Mutating a minibinder against an Mrr domain protein

The target is a type IV restriction endonuclease Mrr domain-containing protein from Pseudomonadota, possibly just one domain of it. The site is a mostly helical surface where aromatic and aliphatic side chains lie among polar and charged ones.

Target sequence: MPAQRSSQRRLSHNKLPAFERNLTIKWTGMPILEDDVKRAMEAWLKAQGYSEVVVRLGTRQGYDVEAKDPVSGKLLVIECKGEASTGDQLSRSWPNVAYAMLTALNETENPQKTNEVGLALPDTNEYRDRMFLLQDFCKKQKISVFWVAANGQVARW

The binder has 67 residues and meets the site with two helices.

Starting sequence: SEEEIAAAVAFKRRQAEELFRHLEEKIEEMKKKALDERQKRRIERLEKTIASLRESMEEAIERIKQQ

Predicted starting complex, target first:
């Protein structure tokens, strides 16, 4: 149990207003933000032996994450999406999936590059539900999908 | 039951329609920003691939109907 369950102990964190507690909660109910997804992918790629790992946080131009595949020698480029920091997660996940798929398809059809392409998404019921019908298509297009859990664990789909 | 399958199919069709609404919206944004014929041809290829995505999703929905 995080120390926050001790709210009656008069700790400084337990006396914070509710809106301040919601800004930094890192356990149950916390959204998996896009930069959290990017950082998890960085750690996972390094652990898998990828080299030349580049992560572009925030609104920087370019692919969110890229790395050199140790087996193929090709660059793997990854589009990352996160949950909304506030508001309706359901209304956010559809446009995020659509945009991520479009970005991935645009790269797979790039005649000047032979990059490997991936999507990294929060491992949530909403994103799993959105991707349910897309799994076979992603396999046919050779688009890897990575599920990123709140604890930073990554599963390749 | 047939009713449960029909409800699942209807739900998945609504999900597919929502996805394509967003895809089409983004495609239209790209068309407005296209500056030259190379960009326009890329968008046309992407539209063909999106049509293939639609076929793939319909195949997945059909598997629900058969099961």
């Amino acid at each position: 149990m995080p120390a926050q369950r001790s709210s009656q102990r008069r700790l400084s964190h337990n006396k914070l207003p509710a809106f301040e507690r919601n800004l930094t909660i890192k356990w149950t109910g916390m959204p998996i933000l896009e930069d959290d997804v990017k950082r998890a992918m960085e750690a996972w790629l390094k652990a898998q032996g990828y080299s030349e790992v580049v992560v572009r946080l925030g609104t920087r131009q370019g692919y969110d994450v890229e790395a050199k595949d140790p087996v193929s020698g090709k660059l793997l480029v990854i589009e990352c999406k996160g949950e909304a920091s506030t508001g309706d997660q359901l209304s956010r996940s559809w446009p995020n999936v659509a945009y991520a798929m479009l970005t991935a398809l645009n790269e797979t059809e790039n005649p000047q590059k032979t990059n490997e392409v991936g999507l990294a998404l929060p491992d949530t019921n909403e994103y799993r539900d959105r991707m349910f019908l897309l799994q076979d298509f992603c396999k046919k297009q050779k688009i890897s999908v990575f599920w990123v859990a709140a604890n930073g664990q990554v599963a390749r789909w | 039951s047939e009713e449960e399958i029909a409800a699942a199919v209807a739900f998945k069709r609504r999900q597919a329609e929502e996805l394509f609404r967003h895809l089409e919206e983004k495609i239209e944004e790209m068309k407005k920003k296209a500056l030259d014929e190379r960009q326009k041809r890329r968008i046309e290829r992407l539209e063909k691939t999106i049509a293939s995505l639609r076929e793939s999703m319909e195949e997945a929905i059909e598997r629900i109907k058969q099961q």

All structures and effects on binding here come from computation, not experiment. Each mutant is built on, and compared with, the best design so far, called the incumbent. Mutations are always in the binder.

What follows from changing glutamine 15 to arginine and arginine 63 to tyrosine? Gln15, in the first helix, rests on target Trp94 and hydrogen-bonds to target Asp129; Arg63, in the second, forms a salt bridge with target Asp136. Predicted affinity falls sharply, and the binder cannot be placed reliably. Disrupting both polar links may be responsible, but the two effects cannot be separated.

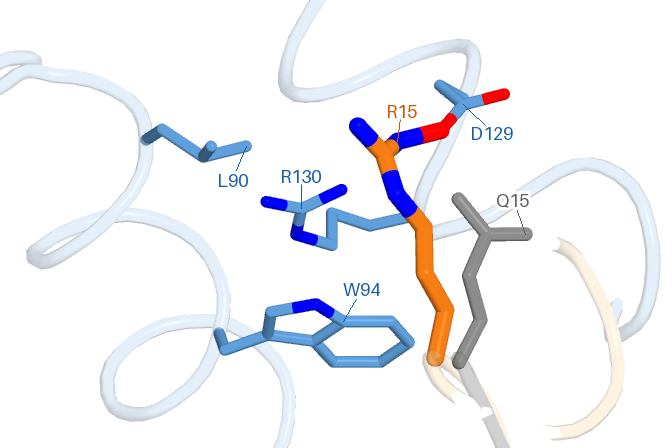
Glutamine 15 to arginine, with the old side chain gray, the new one orange, and target residues including Trp94 and Asp129 blue. Only one of the repeated predictions is pictured each time, with dashes for its possible hydrogen bonds; a bond that most other predictions lack is treated as absent in the text.

How does glutamate 18 to methionine fare alongside leucine 53 to valine? Glu18, in the first helix, touches target Trp94, while Leu53, in the second, lies against target Leu134 and Phe137. The modelled interface deteriorates. Met18 keeps its contact, but the shorter Val53 no longer reaches Leu134, probably loosening the hydrophobic packing.

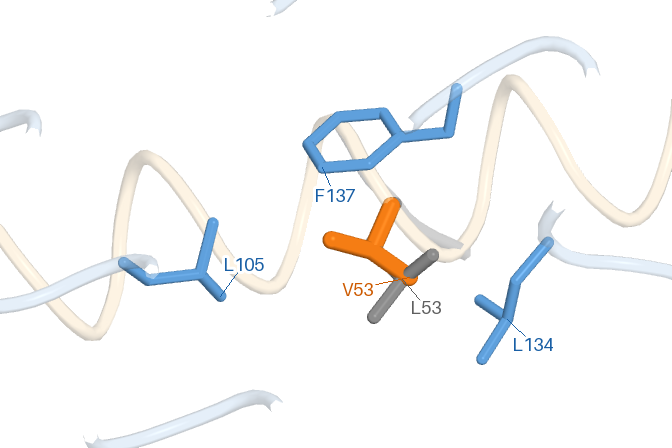
Leucine 53 to valine, near target Leu105, Leu134 and Phe137.

Ala60, in the binder's second helix, touches target Leu133. What does alanine 60 to leucine do? It is predicted to weaken binding. Leu60 gains no new partner, so there may be little room for a long side chain here.

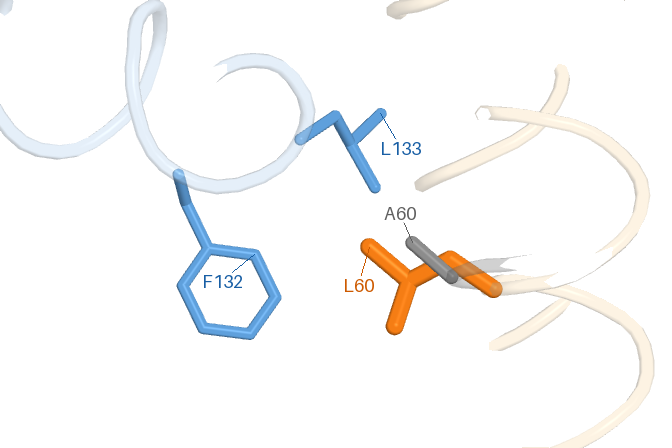
Alanine 60 to leucine, beside target Phe132 and Leu133.

What about glutamate 18 to methionine alone, at the contact with target Trp94? Predicted affinity is about unchanged, and the starting design stays. Methionine touches the same ring, which suggests that Val53 caused the earlier pair's decline.

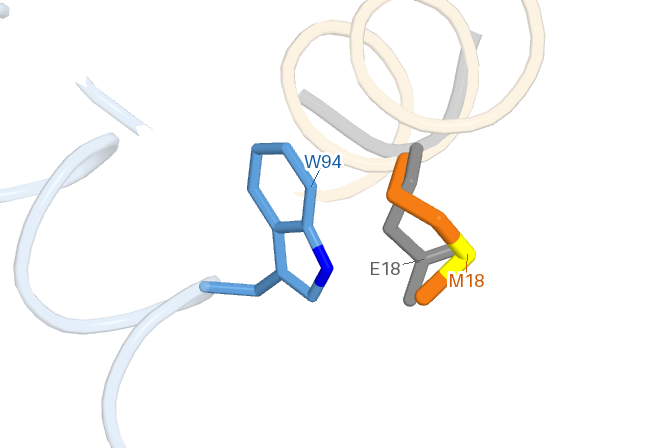
Glutamate 18 to methionine, beside target Trp94.

Ile61, in the binder's second helix, also meets target Leu133. What is the effect of isoleucine 61 to valine? Predicted affinity decreases. Val61 still reaches Leu133, but with one carbon fewer it may cover it less completely.

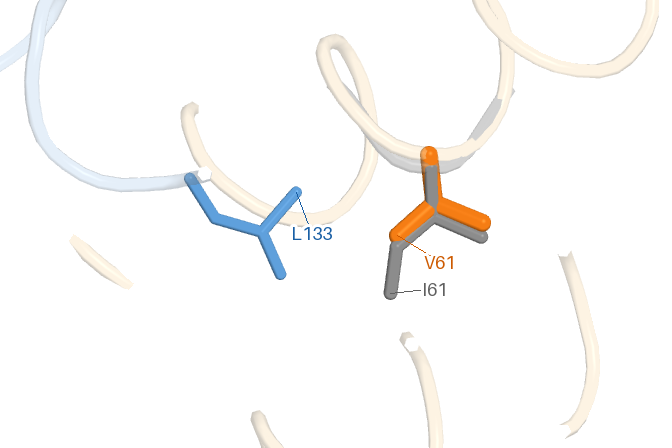
Isoleucine 61 to valine, next to target Leu133.

What happens on changing lysine 26 to leucine and methionine 57 to tryptophan? Lys26, in the first helix, lies along target Tyr99 and Leu102; Met57, in the second, meets target Leu133 and Leu134. The mutant is far less likely to bind, by the model. Both positions keep their partners, Leu26 adds target Ala98, and binder Leu46 adds target Asn106, so the contacts do not explain the loss. Crowding by tryptophan is one possibility.

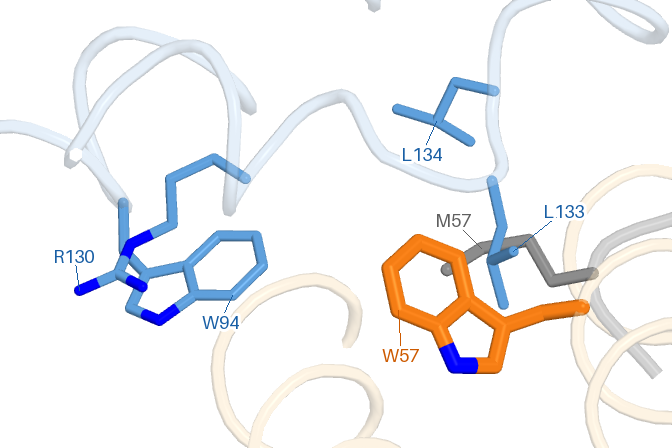
Methionine 57 to tryptophan, among target Trp94, Arg130, Leu133 and Leu134.

Binder Gln15 touches target Trp94 and hydrogen-bonds to target Asp129. How does glutamine 15 to methionine turn out? Predicted affinity falls steeply, and no dependable bound arrangement emerges. Methionine is similar in size but nonpolar, suggesting that polarity matters beside the aspartate.

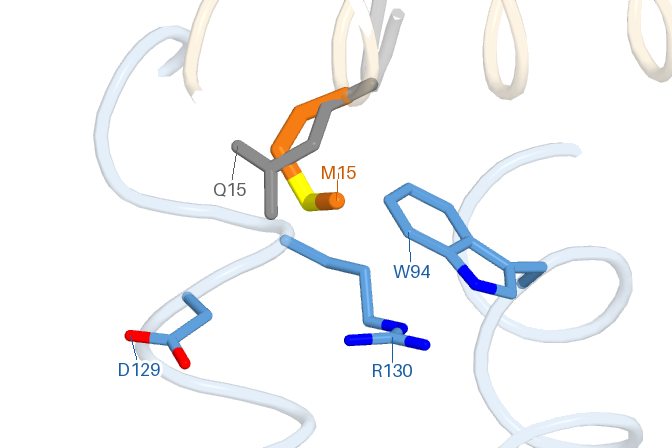
Glutamine 15 to methionine, near target Trp94, Asp129 and Arg130.

What comes of alanine 60 to phenylalanine, where alanine touches target Leu133? The modelled interface deteriorates greatly. Phe60 reaches target Phe132 as well as Leu133, but binder Ile61 loses its hold on Leu133. The ring seems to gain contact at its neighbor's expense.

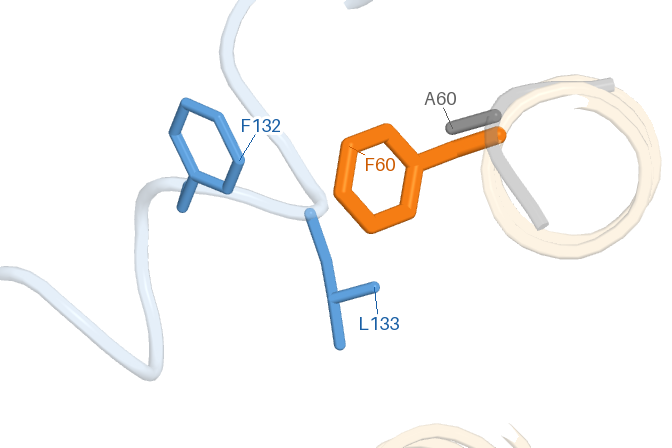
Alanine 60 to phenylalanine, beside target Phe132 and Leu133.

What if glutamine 15 to histidine accompanies alanine 60 to valine? The glutamine engages target Trp94 and Asp129, and the alanine target Leu133. Predicted affinity rises, and this mutant becomes the incumbent. His15 sits against Trp94 and Asp129 without the former hydrogen bond, Val60 keeps Leu133, and binder Lys12 loses its salt bridge to Asp129. A compact polar ring may suit the first spot and a little extra bulk the second, but neither mutation can be credited alone.

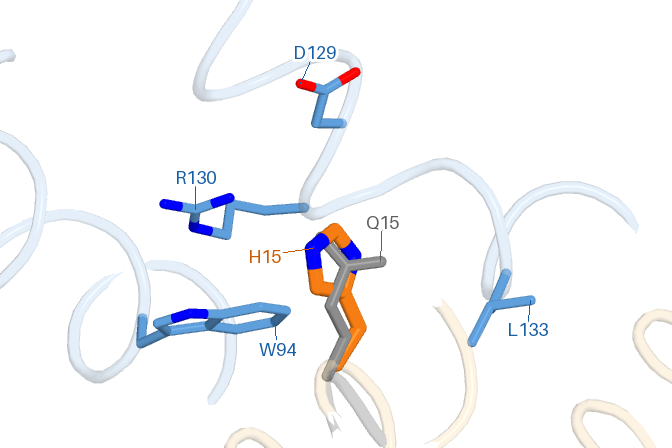
Glutamine 15 to histidine, among target Trp94, Asp129, Arg130 and Leu133.

How does arginine 42 to glutamate combine with leucine 53 to valine? Arg42, in the second helix, hydrogen-bonds to target Asn106, including its backbone, and Leu53 touches target Leu134 and Phe137. The pair is predicted to weaken binding severely, leaving the binder's placement uncertain. Glutamate cannot donate arginine's hydrogen bonds, which may compound the suspected cost of Val53.

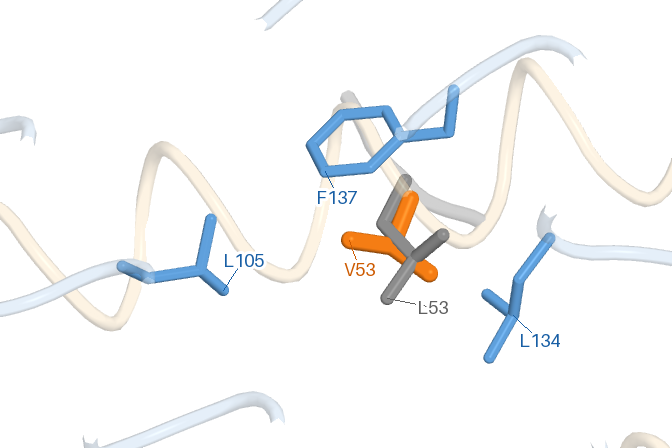
Leucine 53 to valine, with target Leu105, Leu134 and Phe137.

Thr49, in the binder's second helix, touches target Leu105 and Phe137 and hydrogen-bonds to target Glu109. What does threonine 49 to glycine bring? The modelled interface improves, and Gly49 joins His15 and Val60 in the incumbent. Glycine only grazes those three partners, while binder Arg45 now lies against target Glu109 and Asn110. Binder Arg42 loses its bond to the backbone of target Asn106, and binder Ile64 leaves target Phe132. Glycine usually destabilizes helices, but removing the side chain may let this one settle more favorably on the target.

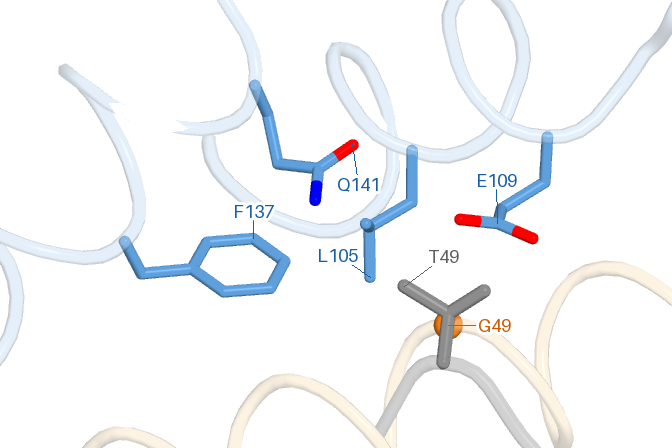
Threonine 49 to glycine, facing target Leu105, Glu109 and Phe137.

Does isoleucine 50 to valine matter, given that this second-helix residue touches target Leu102? Predicted affinity holds about level, and the incumbent stays. Val50 only brushes target Leu102 and Leu105, but binder Ile27 picks up Leu102, perhaps compensating.

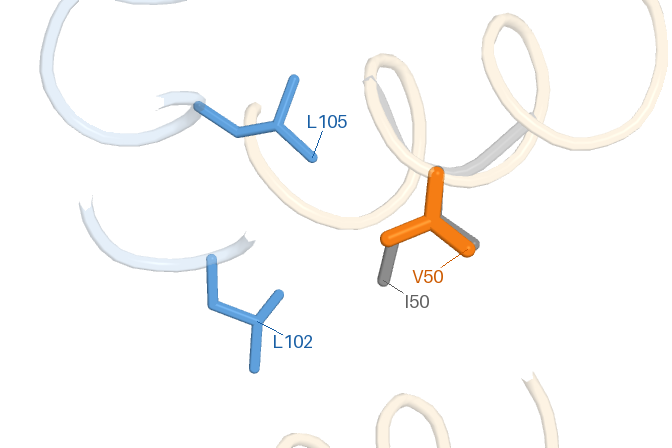
Isoleucine 50 to valine, near target Leu102 and Leu105.

Asp36 lies in a binder loop and has no lasting contact with the target. What results from aspartate 36 to serine? The mutant is about as likely to bind, by the model, and is not kept. Ser36 likewise finds no steady partner. A salt bridge between binder Glu59 and target Lys140 disappears, apparently at little cost.

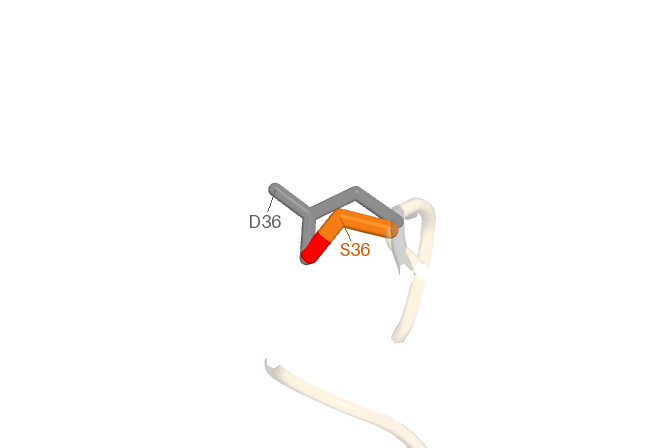
Aspartate 36 to serine, with no target residue near enough to draw.

What follows from histidine 15 to phenylalanine with leucine 19 to serine? His15 meets target Trp94 and Asp129; Leu19, a helical turn away, nestles among target Trp94, Val97, Ala98 and Leu134. Predicted affinity decreases greatly, and the model finds no convincing complex. Serine probably cannot fill leucine's hydrophobic niche, and phenylalanine offers the aspartate no polar group, though their shares are unknown.

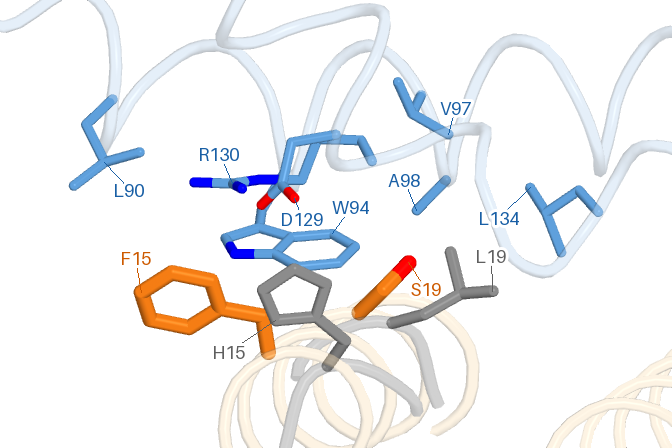
Histidine 15 to phenylalanine and leucine 19 to serine, among target residues including Trp94, Val97, Ala98, Asp129 and Leu134.

How about glutamate 18 to methionine with isoleucine 43 to valine? Glu18 touches target Trp94, while Ile43, in the second helix, has no regular target partner. The modelled interface is about as good as before, and neither mutation is carried forward. Met18 keeps Trp94 and Val43 gains nothing, so both positions appear tolerant of these swaps.

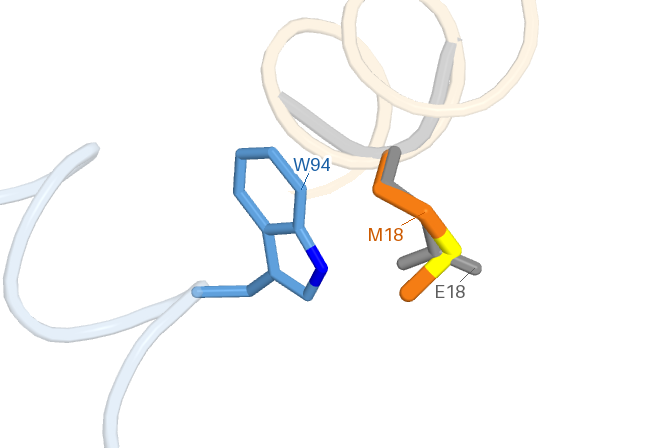
Glutamate 18 to methionine, next to target Trp94.

What happens with glycine 49 to phenylalanine and valine 60 to leucine? Gly49 skims target Leu105, Glu109 and Phe137, and Val60 now touches target Leu133 and Asp136. Predicted affinity falls a long way, with no trustworthy placement of the binder. The added bulk may hold the second helix off the target, although Phe49 is not tested alone.

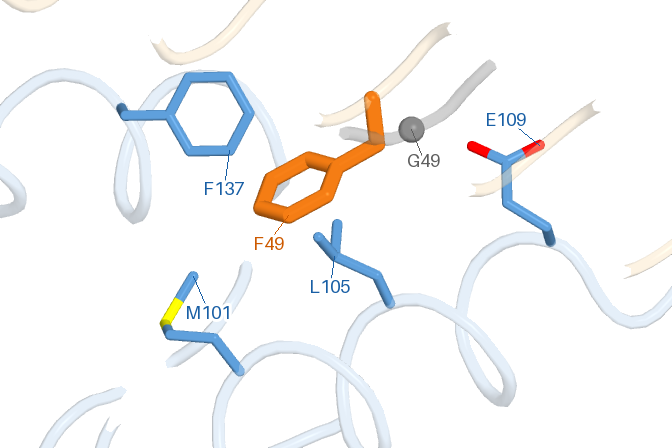
Glycine 49 to phenylalanine, facing target Met101, Leu105, Glu109 and Phe137.

What does histidine 15 to tryptophan do to the contact with target Trp94 and Asp129? The mutant is less likely to bind, by the model. Trp15 keeps both partners, while binder Arg45 trades its contact with target Asn110 for a hydrogen bond to the backbone of target Glu109. The larger ring may shift how the binder sits.

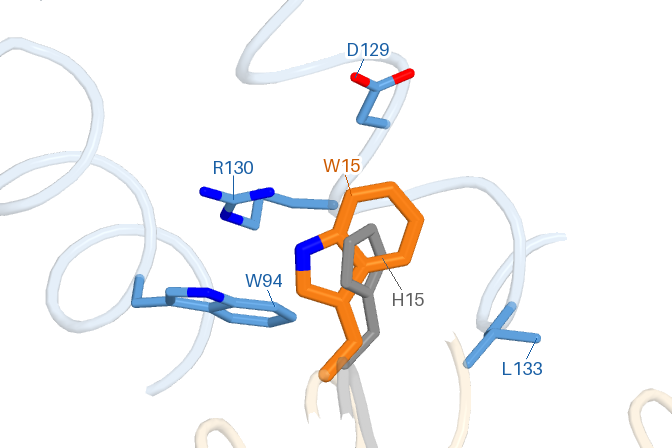
Histidine 15 to tryptophan, among target Trp94, Asp129, Arg130 and Leu133.

What if histidine 15 to tryptophan comes with isoleucine 50 to valine? The histidine touches target Trp94 and Asp129, and the isoleucine target Leu102. The pair is predicted to weaken binding greatly. Trp15 retains its partners, Val50 scarcely reaches target Leu102 and Leu105, and binder Ile27 gains Leu102. Binder Arg45 makes the same trade as before and adds target Pro111. Val50, harmless alone, may become costly once tryptophan disturbs the fit.

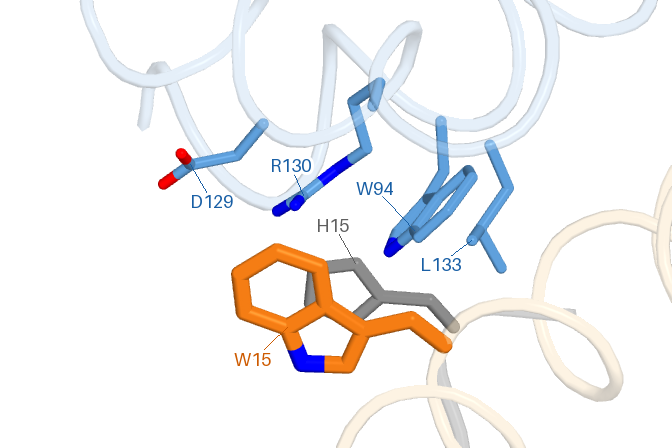
Histidine 15 to tryptophan in the double mutant, near target Trp94, Asp129, Arg130 and Leu133.

The best design overall carries glutamine 15 to histidine, threonine 49 to glycine and alanine 60 to valine. Its predicted affinity is far above that of the start, and its interface is modelled with confidence.

Final sequence: SEEEIAAAVAFKRRHAEELFRHLEEKIEEMKKKALDERQKRRIERLEKGIASLRESMEEVIERIKQQ

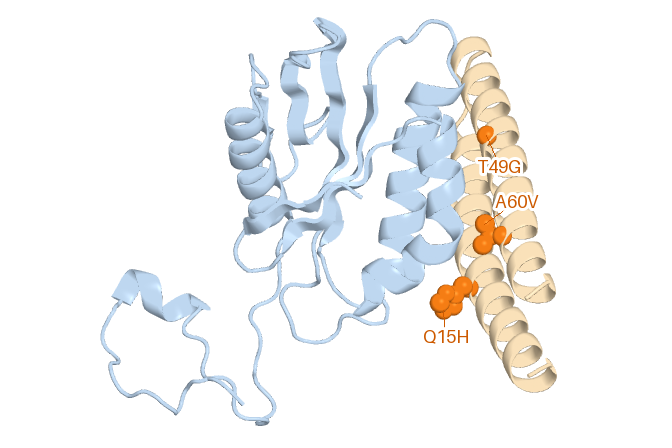
The final complex, with the target pale blue, the binder pale orange, and side chains that differ from the start as orange spheres.

The predictions favor a closely fitted hydrophobic center: binder Leu19 against target Trp94, Val97, Ala98 and Leu134, binder Leu53 against target Leu134 and Phe137, and binder Met57 and Ile61 over target Leu133. Around it, the best design keeps binder Arg42 bonded to target Asn106 and binder Arg63 paired with target Asp136, though neither is tested alone.

They also favor a compact polar side chain at binder position 15, beside target Trp94 and Asp129, along with glycine at 49 and a small hydrophobic residue at 60. Position 18 accepts glutamate or methionine. The changes to avoid, by the model, are methionine or tryptophan at 15, leucine or phenylalanine at 60, and shortening Ile61. Paired mutations also cast doubt on shortening Leu53, making Leu19 polar, and adding large rings at 49 or 57.